# Fitting a minibinder to an ankyrin repeat surface

The target is a stretch of three ankyrin repeats from Symmachiella: MTSMIIGCGATAGGVNIWTAVEQNDPVAIKAYSDAGGSLDARSWDGSTPLIVAIDLEKRDSFKALLEHGADPDIITSGNRCATHLAALKDGTYWLKTALDLGADPNLEIMIDDRFRSGTPFRYAISNSSLENVRLLVEHGVDIDKTDSVGRHPIAQAAAQNDFEVVLYLLNQGADYKNARRGNRAFIEIIEQKWRDRSDYRKTEIRKQVETVHAWLKEHD

The starting design is a 93-residue minibinder: PTKLQERIKELQEVVSELNQRDEELSEKEKKKVMKKIKKAGKEFRKKRKNGELTQDEAKDLFIVLLQLPDKKRILGKEVVKVIKEIIDEIRSL

In silico complex, binder last:
């Protein structure tokens, strides 16, 4: 195992933070922190211990880092941030743990070329993660907050054929009449998907778009 | 520019394209992306074995590869698996 190429300040109290994280060792993380080690140290690639923990799926390390004050809002190389990555994970452990320990559910970061931005909610939507979408809505995020190019979350979910998320957001009071993705209104997107529904091979997707379409007709 | 730098640029273009994508890639599109990823991995391994890999090349490849798994819904499971294998190799340097 190669633990080379570790940033300055990686060892305190006889503990190397990168090794402690990789070993999923909350006791070592606490000892490192108690000895004055920085929980926001940077590796050679610019990652923080928190980013490494989530990348390596070290649950106990992730929680311990947050409990001892690691900053989940640090943006690392490749425009990566712990809470946004947590929103991309299967299940709610990562996102719930981050939110419970003080992560900002509304933190907006650049996604790519400096003009696009995203919140943890947008990440959960883009990954079609209904469980994490629900969690963020329960934390009071603005379900209608557009991205930097004016796209509404519910319209993006529709464009992705993620009709379970669409139906959920409709039932949460999303502003469906004004929602857009680019030049296309959300309602137009659903109408087209409904008209073309025979193209879906999976019966469940077909049923879902029919349910969304019926919802819209009932609330017309 | 070296062959590895060319492969990295190709992957940067893939990231940019995927950021605009709503739906999962077709099987044909996945195959094209997989081929680019495997070519980058091959060049990386060649330079590592020959002692020719610079720290800047390793970092640039790592960063672009880290951005790709964030698109797992679009790329699919098999493509992401290969990306993660290369990421793990770079971490083990």
């Amino acid at each position: 195992m190669t633990s080379m190429i570790i940033g300055c300040g990686a060892t305190a109290g006889g503990v190397n933070i990168w090794t402690a994280v990789e070993q999923n060792d909350p006791v070592a993380i606490k000892a490192y922190s108690d000895a004055g080690g920085s929980l926001d140290a940077r590796s050679w690639d610019g990652s923080t211990p928190l980013i490494v923990a989530i990348d390596l799926e070290k649950r106990d390390s992730f929680k311990a880092l947050l409990e001892h004050g690691a900053d989940p809002d640090i943006i690392t190389s490749g425009n990566r941030c712990a809470t946004h990555l947590a929103a991309l994970k299967d299940g709610t452990y990562w996102l719930k743990t981050a939110l419970d320990l003080g992560a900002d559910p509304n933190l907006e970061i650049m996604i790519d070329d400096r003009f696009r931005s995203g919140t943890p909610f947008r990440y959960a939507i883009s990954n079609s993660s209904l469980e994490n979408v629900r969690l963020l809505v329960e934390h009071g995020v603005d379900i209608d907050k557009t991205d930097s190019v004016g796209r509404h979350p519910i319209a993006q979910a529709a464009a992705q054929n993620d009709f379970e998320v669409v139906l959920y957001l409709l039932n949460q009071g999303a502003d469906y009449k004004n929602a857009r993705r680019g030049n296309r209104a959300f309602i137009e997107i659903i109408e087209q998907k409904w008209r073309d529904r025979s193209d879906y091979r999976k019966t469940e997707i077909r049923k879902q778009v029919e349910t969304v379409h019926a919802w819209l007709k009932e609330h017309d | 520019p070296t062959k590895l730098q060319e492969r990295i640029k190709e992957l940067q273009e893939v990231v940019s394209e995927l950021n605009q994508r709503d739906e999962e890639l077709s099987e044909k599109e996945k195959k094209k992306v997989m081929k680019k990823i495997k070519k980058a991995g091959k060049e990386f391994r060649k330079k590592r074995k020959n002692g020719e890999l610079t720290q800047d090349e390793a970092k640039d490849l790592f960063i672009v590869l880290l951005q790709l798994p964030d698109k797992k819904r679009i790329l699919g499971k098999e493509v992401v698996k290969v990306i993660k294998e290369i990421i793990d190799e770079i971490r083990s340097l």

At one end of the site, the target's aromatic W44 lies near acidic D45 and D55, facing binder helices 3 and 4. Helix 3 continues past target R80 toward N127 and Q160. Binder helix 1 and the loop after it meet another charged patch, including target D112, R116, R181 and K193.

All structures and binding outcomes here are computed, not measured. Each variant is built from, and compared with, the working design, meaning the best one so far. Replacements always refer to the binder.

## The outer contacts and the W44 patch

Q: Might the N19V+R91T variant be expected to bind the target more poorly?

A: Yes, far poorer binding is expected. Binder N19 hydrogen-bonds to target D112 and has a backbone hydrogen bond with R116, while binder R91 forms a salt bridge with target D55. Valine has no polar side chain, and threonine is short and uncharged. Either loss could matter, but the variant has no reliable modelled placement to inspect.

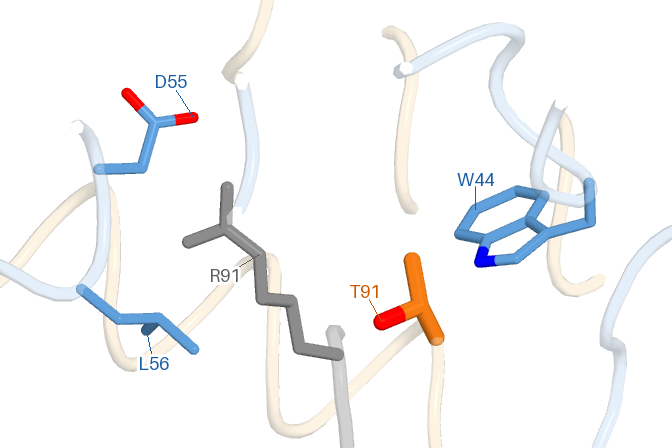
R91T, laid onto the earlier design's pose, with the old side chain gray, the new one orange and target W44, D55 and L56 blue. Dashes in these pictures mark polar contacts in a single prediction; the discussion ignores those that don't recur across predictions.

Q: Would K59R+Q67E be considered an affinity-maturing change?

A: No, predicted affinity erodes sharply, and no dependable binding arrangement emerges. In helix 3, K59 rests against target W44 and D45, and Q67 just grazes target G78. Arginine preserves a charge while glutamate introduces one, making Q67E the likelier suspect, though the pair cannot settle that.

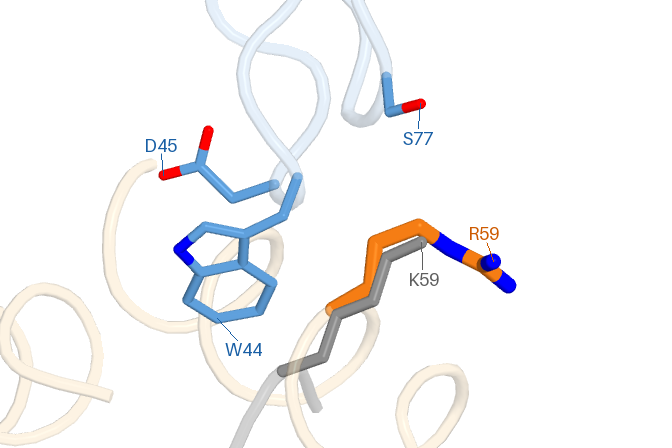
K59R beside target W44, D45 and S77.

Q: Would Q55Y strengthen how the binder grips the target?

A: No, the modelled grip is far weaker. Binder Q55, in helix 3, makes no lasting contact with the target, yet a bulky tyrosine there leaves the binder's placement uncertain. The contacts do not explain why.

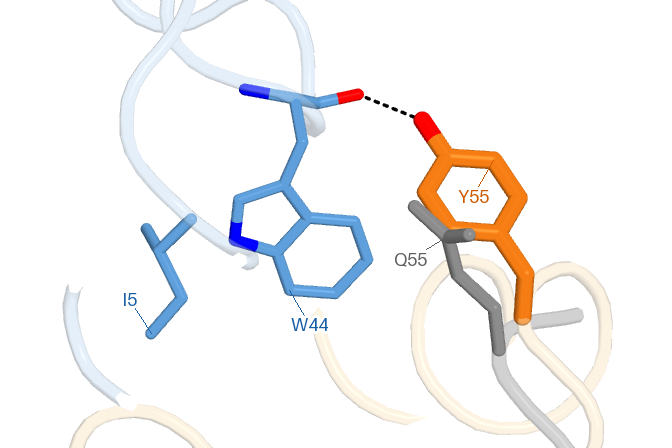
Q55Y with target I5 and W44.

Q: Suppose someone swaps in K59R+I74L. Is that an upgrade for binding?

A: Yes, a predicted upgrade, and both replacements enter the working design. R59 lies against target W44 and D45, as lysine does. Its flat, positive end may suit an aromatic ring beside an acid. Binder position 74 has no consistent target contact before or after, so any effect there is probably indirect. Neither replacement can take sole credit.

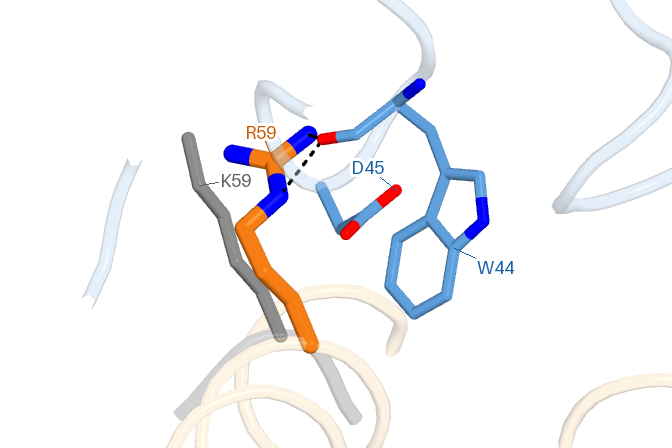
K59R next to target W44 and D45.

## Helix 1, its loop and the Q160 region

Q: Might the Q5E variant be expected to bind less well?

A: No, predicted binding is similar, and the working design stays as it is. Neither glutamine nor glutamate at this helix 1 position steadily touches the target. Elsewhere, binder R91 gains contact with target L56, to no clear benefit.

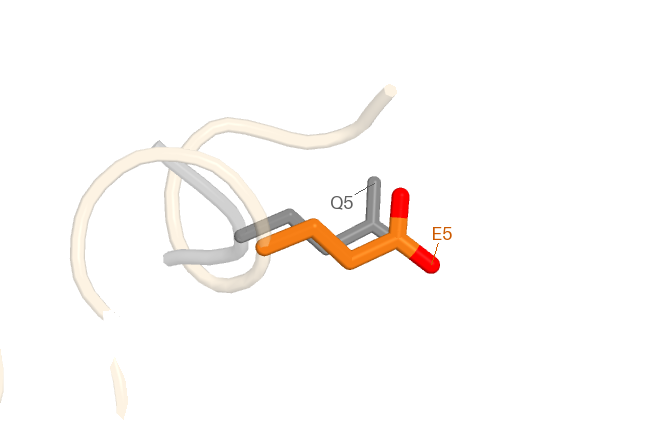
Q5E, with no target residue close enough to be drawn.

Q: Would N19E+E23D+R73K count as affinity maturation?

A: No, computed affinity falls steeply. In helix 1, E19 gives up the hydrogen bond to target D112 but touches I111 and forms salt bridges with R116 and R122. Nearby, binder Q20 and D22 pick up target R151. However, the shorter D23 loses the loop's salt bridge to target K193. In helix 3, K73 keeps target N127 but trades the S126 backbone and Q160 for S128. The new contacts apparently fail to repay the losses, and keeping a charge does not guarantee keeping its partner.

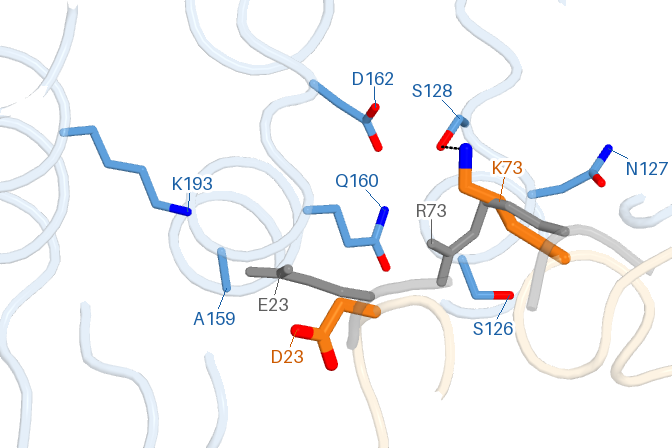
R73K and E23D among target S126, N127, S128, Q160 and K193.

## Helix 3 around target R80

Q: Would R59Q+D70M tighten the binder's hold?

A: No, the predicted hold is much weaker, with no convincing docked structure. Binder D70 pairs with target R80 and leans on L88. Methionine could suit the leucine but cannot form the salt bridge. Glutamine also removes the positive charge beside target W44 and D45, so both replacements may contribute.

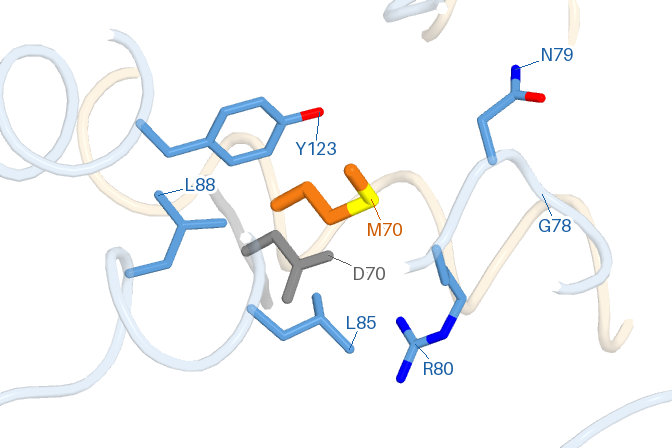
D70M near target R80, L85 and L88.

Q: Suppose L66E goes in. Would binding benefit?

A: No, this is a large predicted downgrade, and the binder's position becomes unclear. L66 sits against target R80, so an acid might look like a natural partner. But target D45 and D55 are also nearby, and their repulsion may outweigh that attraction.

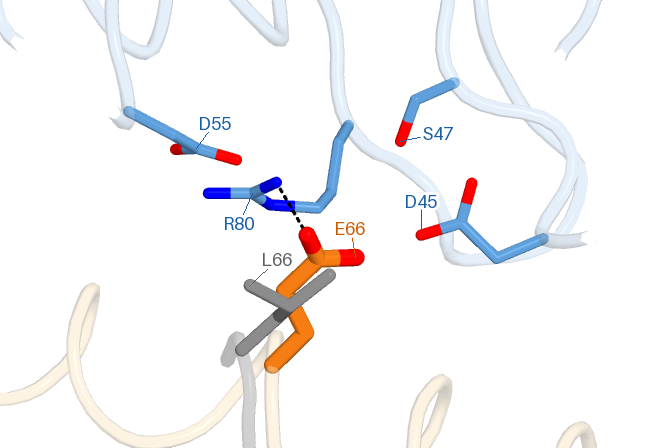
L66E with target D45, S47, D55 and R80.

Q: Might S16E+D70W+R73V be expected to bind more poorly?

A: Yes, much poorer binding is expected, and no trustworthy complex results. S16, in helix 1, only brushes target R114. Tryptophan replaces the acid facing target R80 with a large neutral ring, and valine cannot reproduce R73's hydrogen bonds to target Q160 and the S126 backbone. These helix 3 losses are plausible causes, though neither is tested alone.

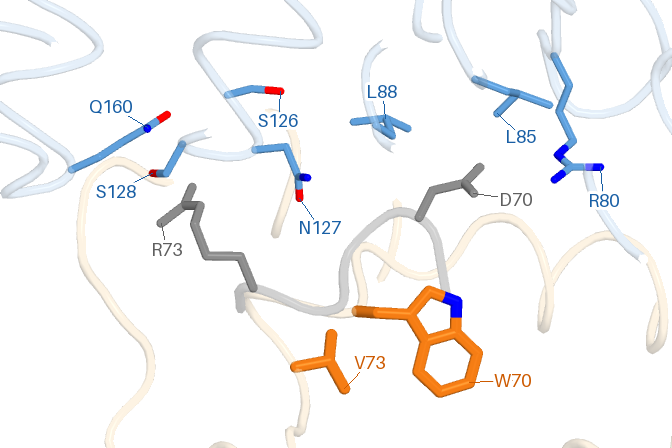
R73V and D70W, laid onto the earlier design's pose, near target R80, L88, S126, N127 and Q160.

Q: Would L66K be an affinity-maturing replacement?

A: Yes, predicted affinity improves, and K66 joins the working design. Lysine still lies along target R80, despite their like charges, and adds salt bridges to D45 and D55 and a hydrogen bond to S47. Binder R91 loses its own bridge to target D55. Taken with L66E, this suggests that the target's acids set the charge preference here.

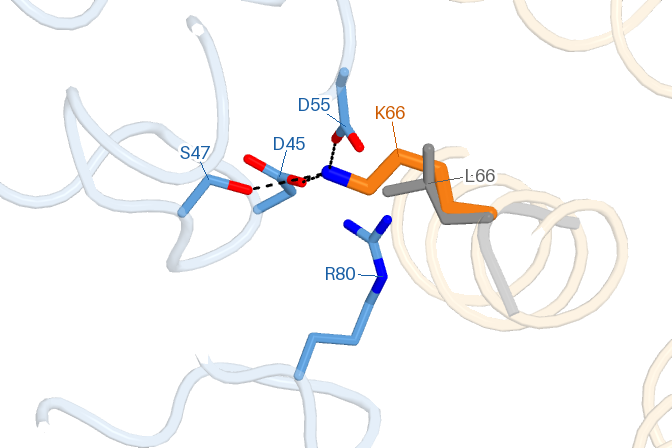
L66K with target D45, S47, D55 and R80.

## The loop and the helical face

Q: Would D22S+E23L+Q67E give the binder a firmer grip?

A: No, the computed grip weakens greatly, leaving no well-defined placement. In the loop, D22 pairs with target R181 and touches A159 and Q160, while E23 pairs with target K193. Serine and leucine erase those acidic charges. Binder Q67 now hydrogen-bonds to the backbone of target G78, and glutamate could not stand in as a donor. Any of these changes could hurt.

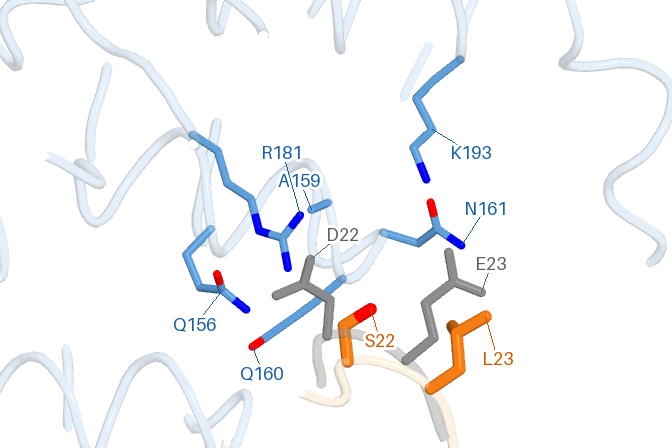
D22S and E23L facing target A159, Q160, R181 and K193.

Q: Suppose the binder takes on F62R+R91L. Is that an upgrade?

A: No, it is a predicted downgrade. In helix 3, R62 keeps phenylalanine's contacts with target W44 and D45 and adds a salt bridge to D45. In helix 4, R91 lightly touches target I5, I6, D55 and L56, whereas leucine grazes only I6. Phenylalanine may fit the tryptophan better, or R91 may matter more than it appears to. The contacts alone do not decide it.

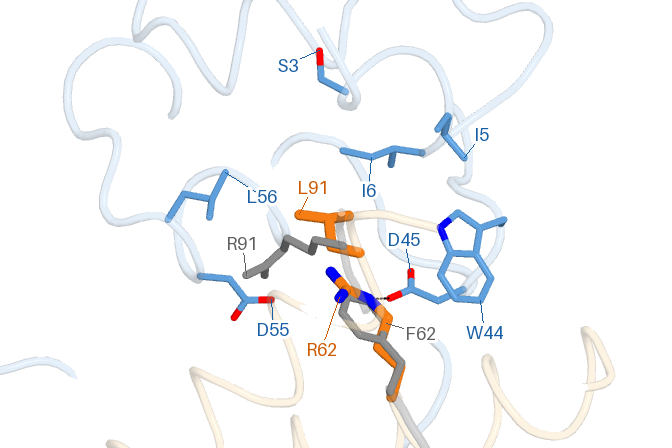
R91L and F62R near target I6, W44, D45, D55 and L56.

Q: Might poorer binding be expected from D22Q+F62L+I63L?

A: Yes, predicted binding is far poorer, and the bound arrangement is unresolved. Glutamine removes the loop charge that pairs with target R181. In helix 3, leucines replace the ring against target W44 and D45 and the isoleucine against target S77. Both positions stay hydrophobic, so lost charge, altered shape or both may be responsible.

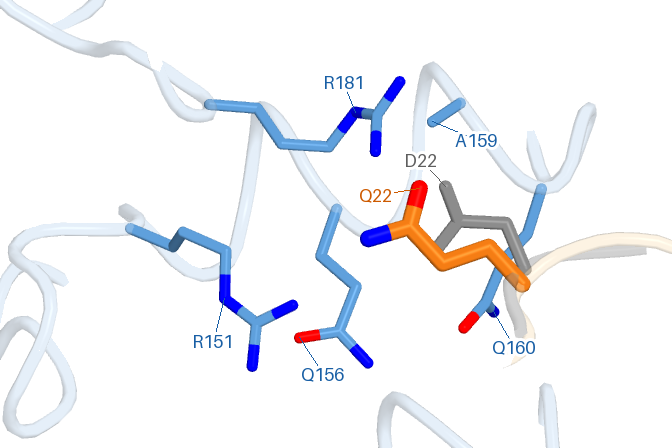
D22Q with target R151, Q156, A159, Q160 and R181.

Q: Would E23I+R59H+Q67E mature the binder's affinity?

A: No, modelled affinity drops heavily, with no credible fit to the target. Isoleucine cannot pair with target K193, and histidine offers a shorter, mostly neutral side chain to target W44 and D45. Q67E again alters the partner of target G78. Every variant carrying it fares much worse, but it always comes with other replacements.

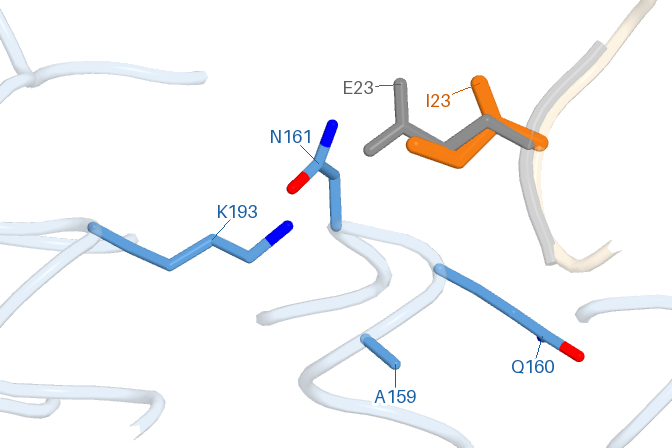
E23I with target A159, Q160, N161 and K193.

## Behind the contact surface

Q: Would Q5E+P69M+I83V strengthen the binder's grip?

A: Yes, predicted binding strengthens, and all three replacements are kept. These positions, in helices 1, 3 and 4, make no steady target contact before or after. Binder K72 even loses its salt bridge to target D90, and R73 its hydrogen bond to target Q160, so contacts do not explain the gain. Removing a proline may let helix 3 form more regularly. Q5E alone makes little difference in an earlier background, but P69M and I83V are never separated.

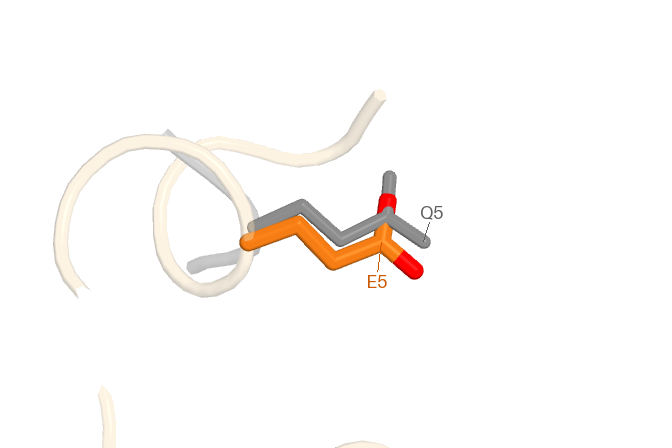
Q5E, with no target residue near enough to appear.

## The whole interface

The best design carries Q5E+K59R+L66K+P69M+I74L+I83V. Its interface is confidently modelled, and it is predicted to bind far better than the start.

Its sequence is: PTKLEERIKELQEVVSELNQRDEELSEKEKKKVMKKIKKAGKEFRKKRKNGELTQDEARDLFIVLKQLMDKKRLLGKEVVKVVKEIIDEIRSL

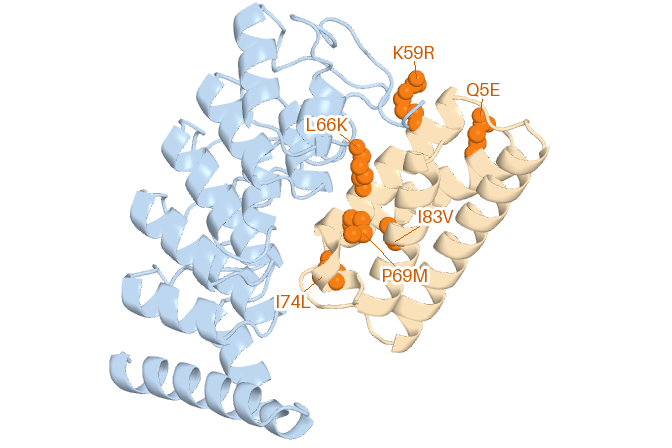
The final complex, with the target pale blue, the binder pale orange and side chains that differ from the start as orange spheres.

The predictions favor a helix 3 that follows the target's changing charge. Binder R59 and aromatic F62 cover target W44 and D45, with hydrophobic I90 from helix 4 also meeting W44. Lysine at binder position 66, the only gain traced to a single replacement, reaches target D45, S47 and D55. One turn later, acidic D70 pairs with target R80. Binder I63 and neutral Q67 fit against target S77 and G78, and the long binder R73 reaches target N127 and Q160.

At the other end, the favored design keeps polar N19 against target D112, and acidic D22 and E23 against target R181 and K193. Support for most of these positions comes from combined replacements, so their individual importance is less certain.

The predictions argue against an acid at binder position 66, and probably at 67, and against tyrosine at 55. They also disfavor variants that strip the acids from 22, 23 or 70, shorten the arginines at 59 or 73, or remove the ring at 62. Above all, they favor charges that suit the whole neighborhood of a position, beyond the one target residue it already touches.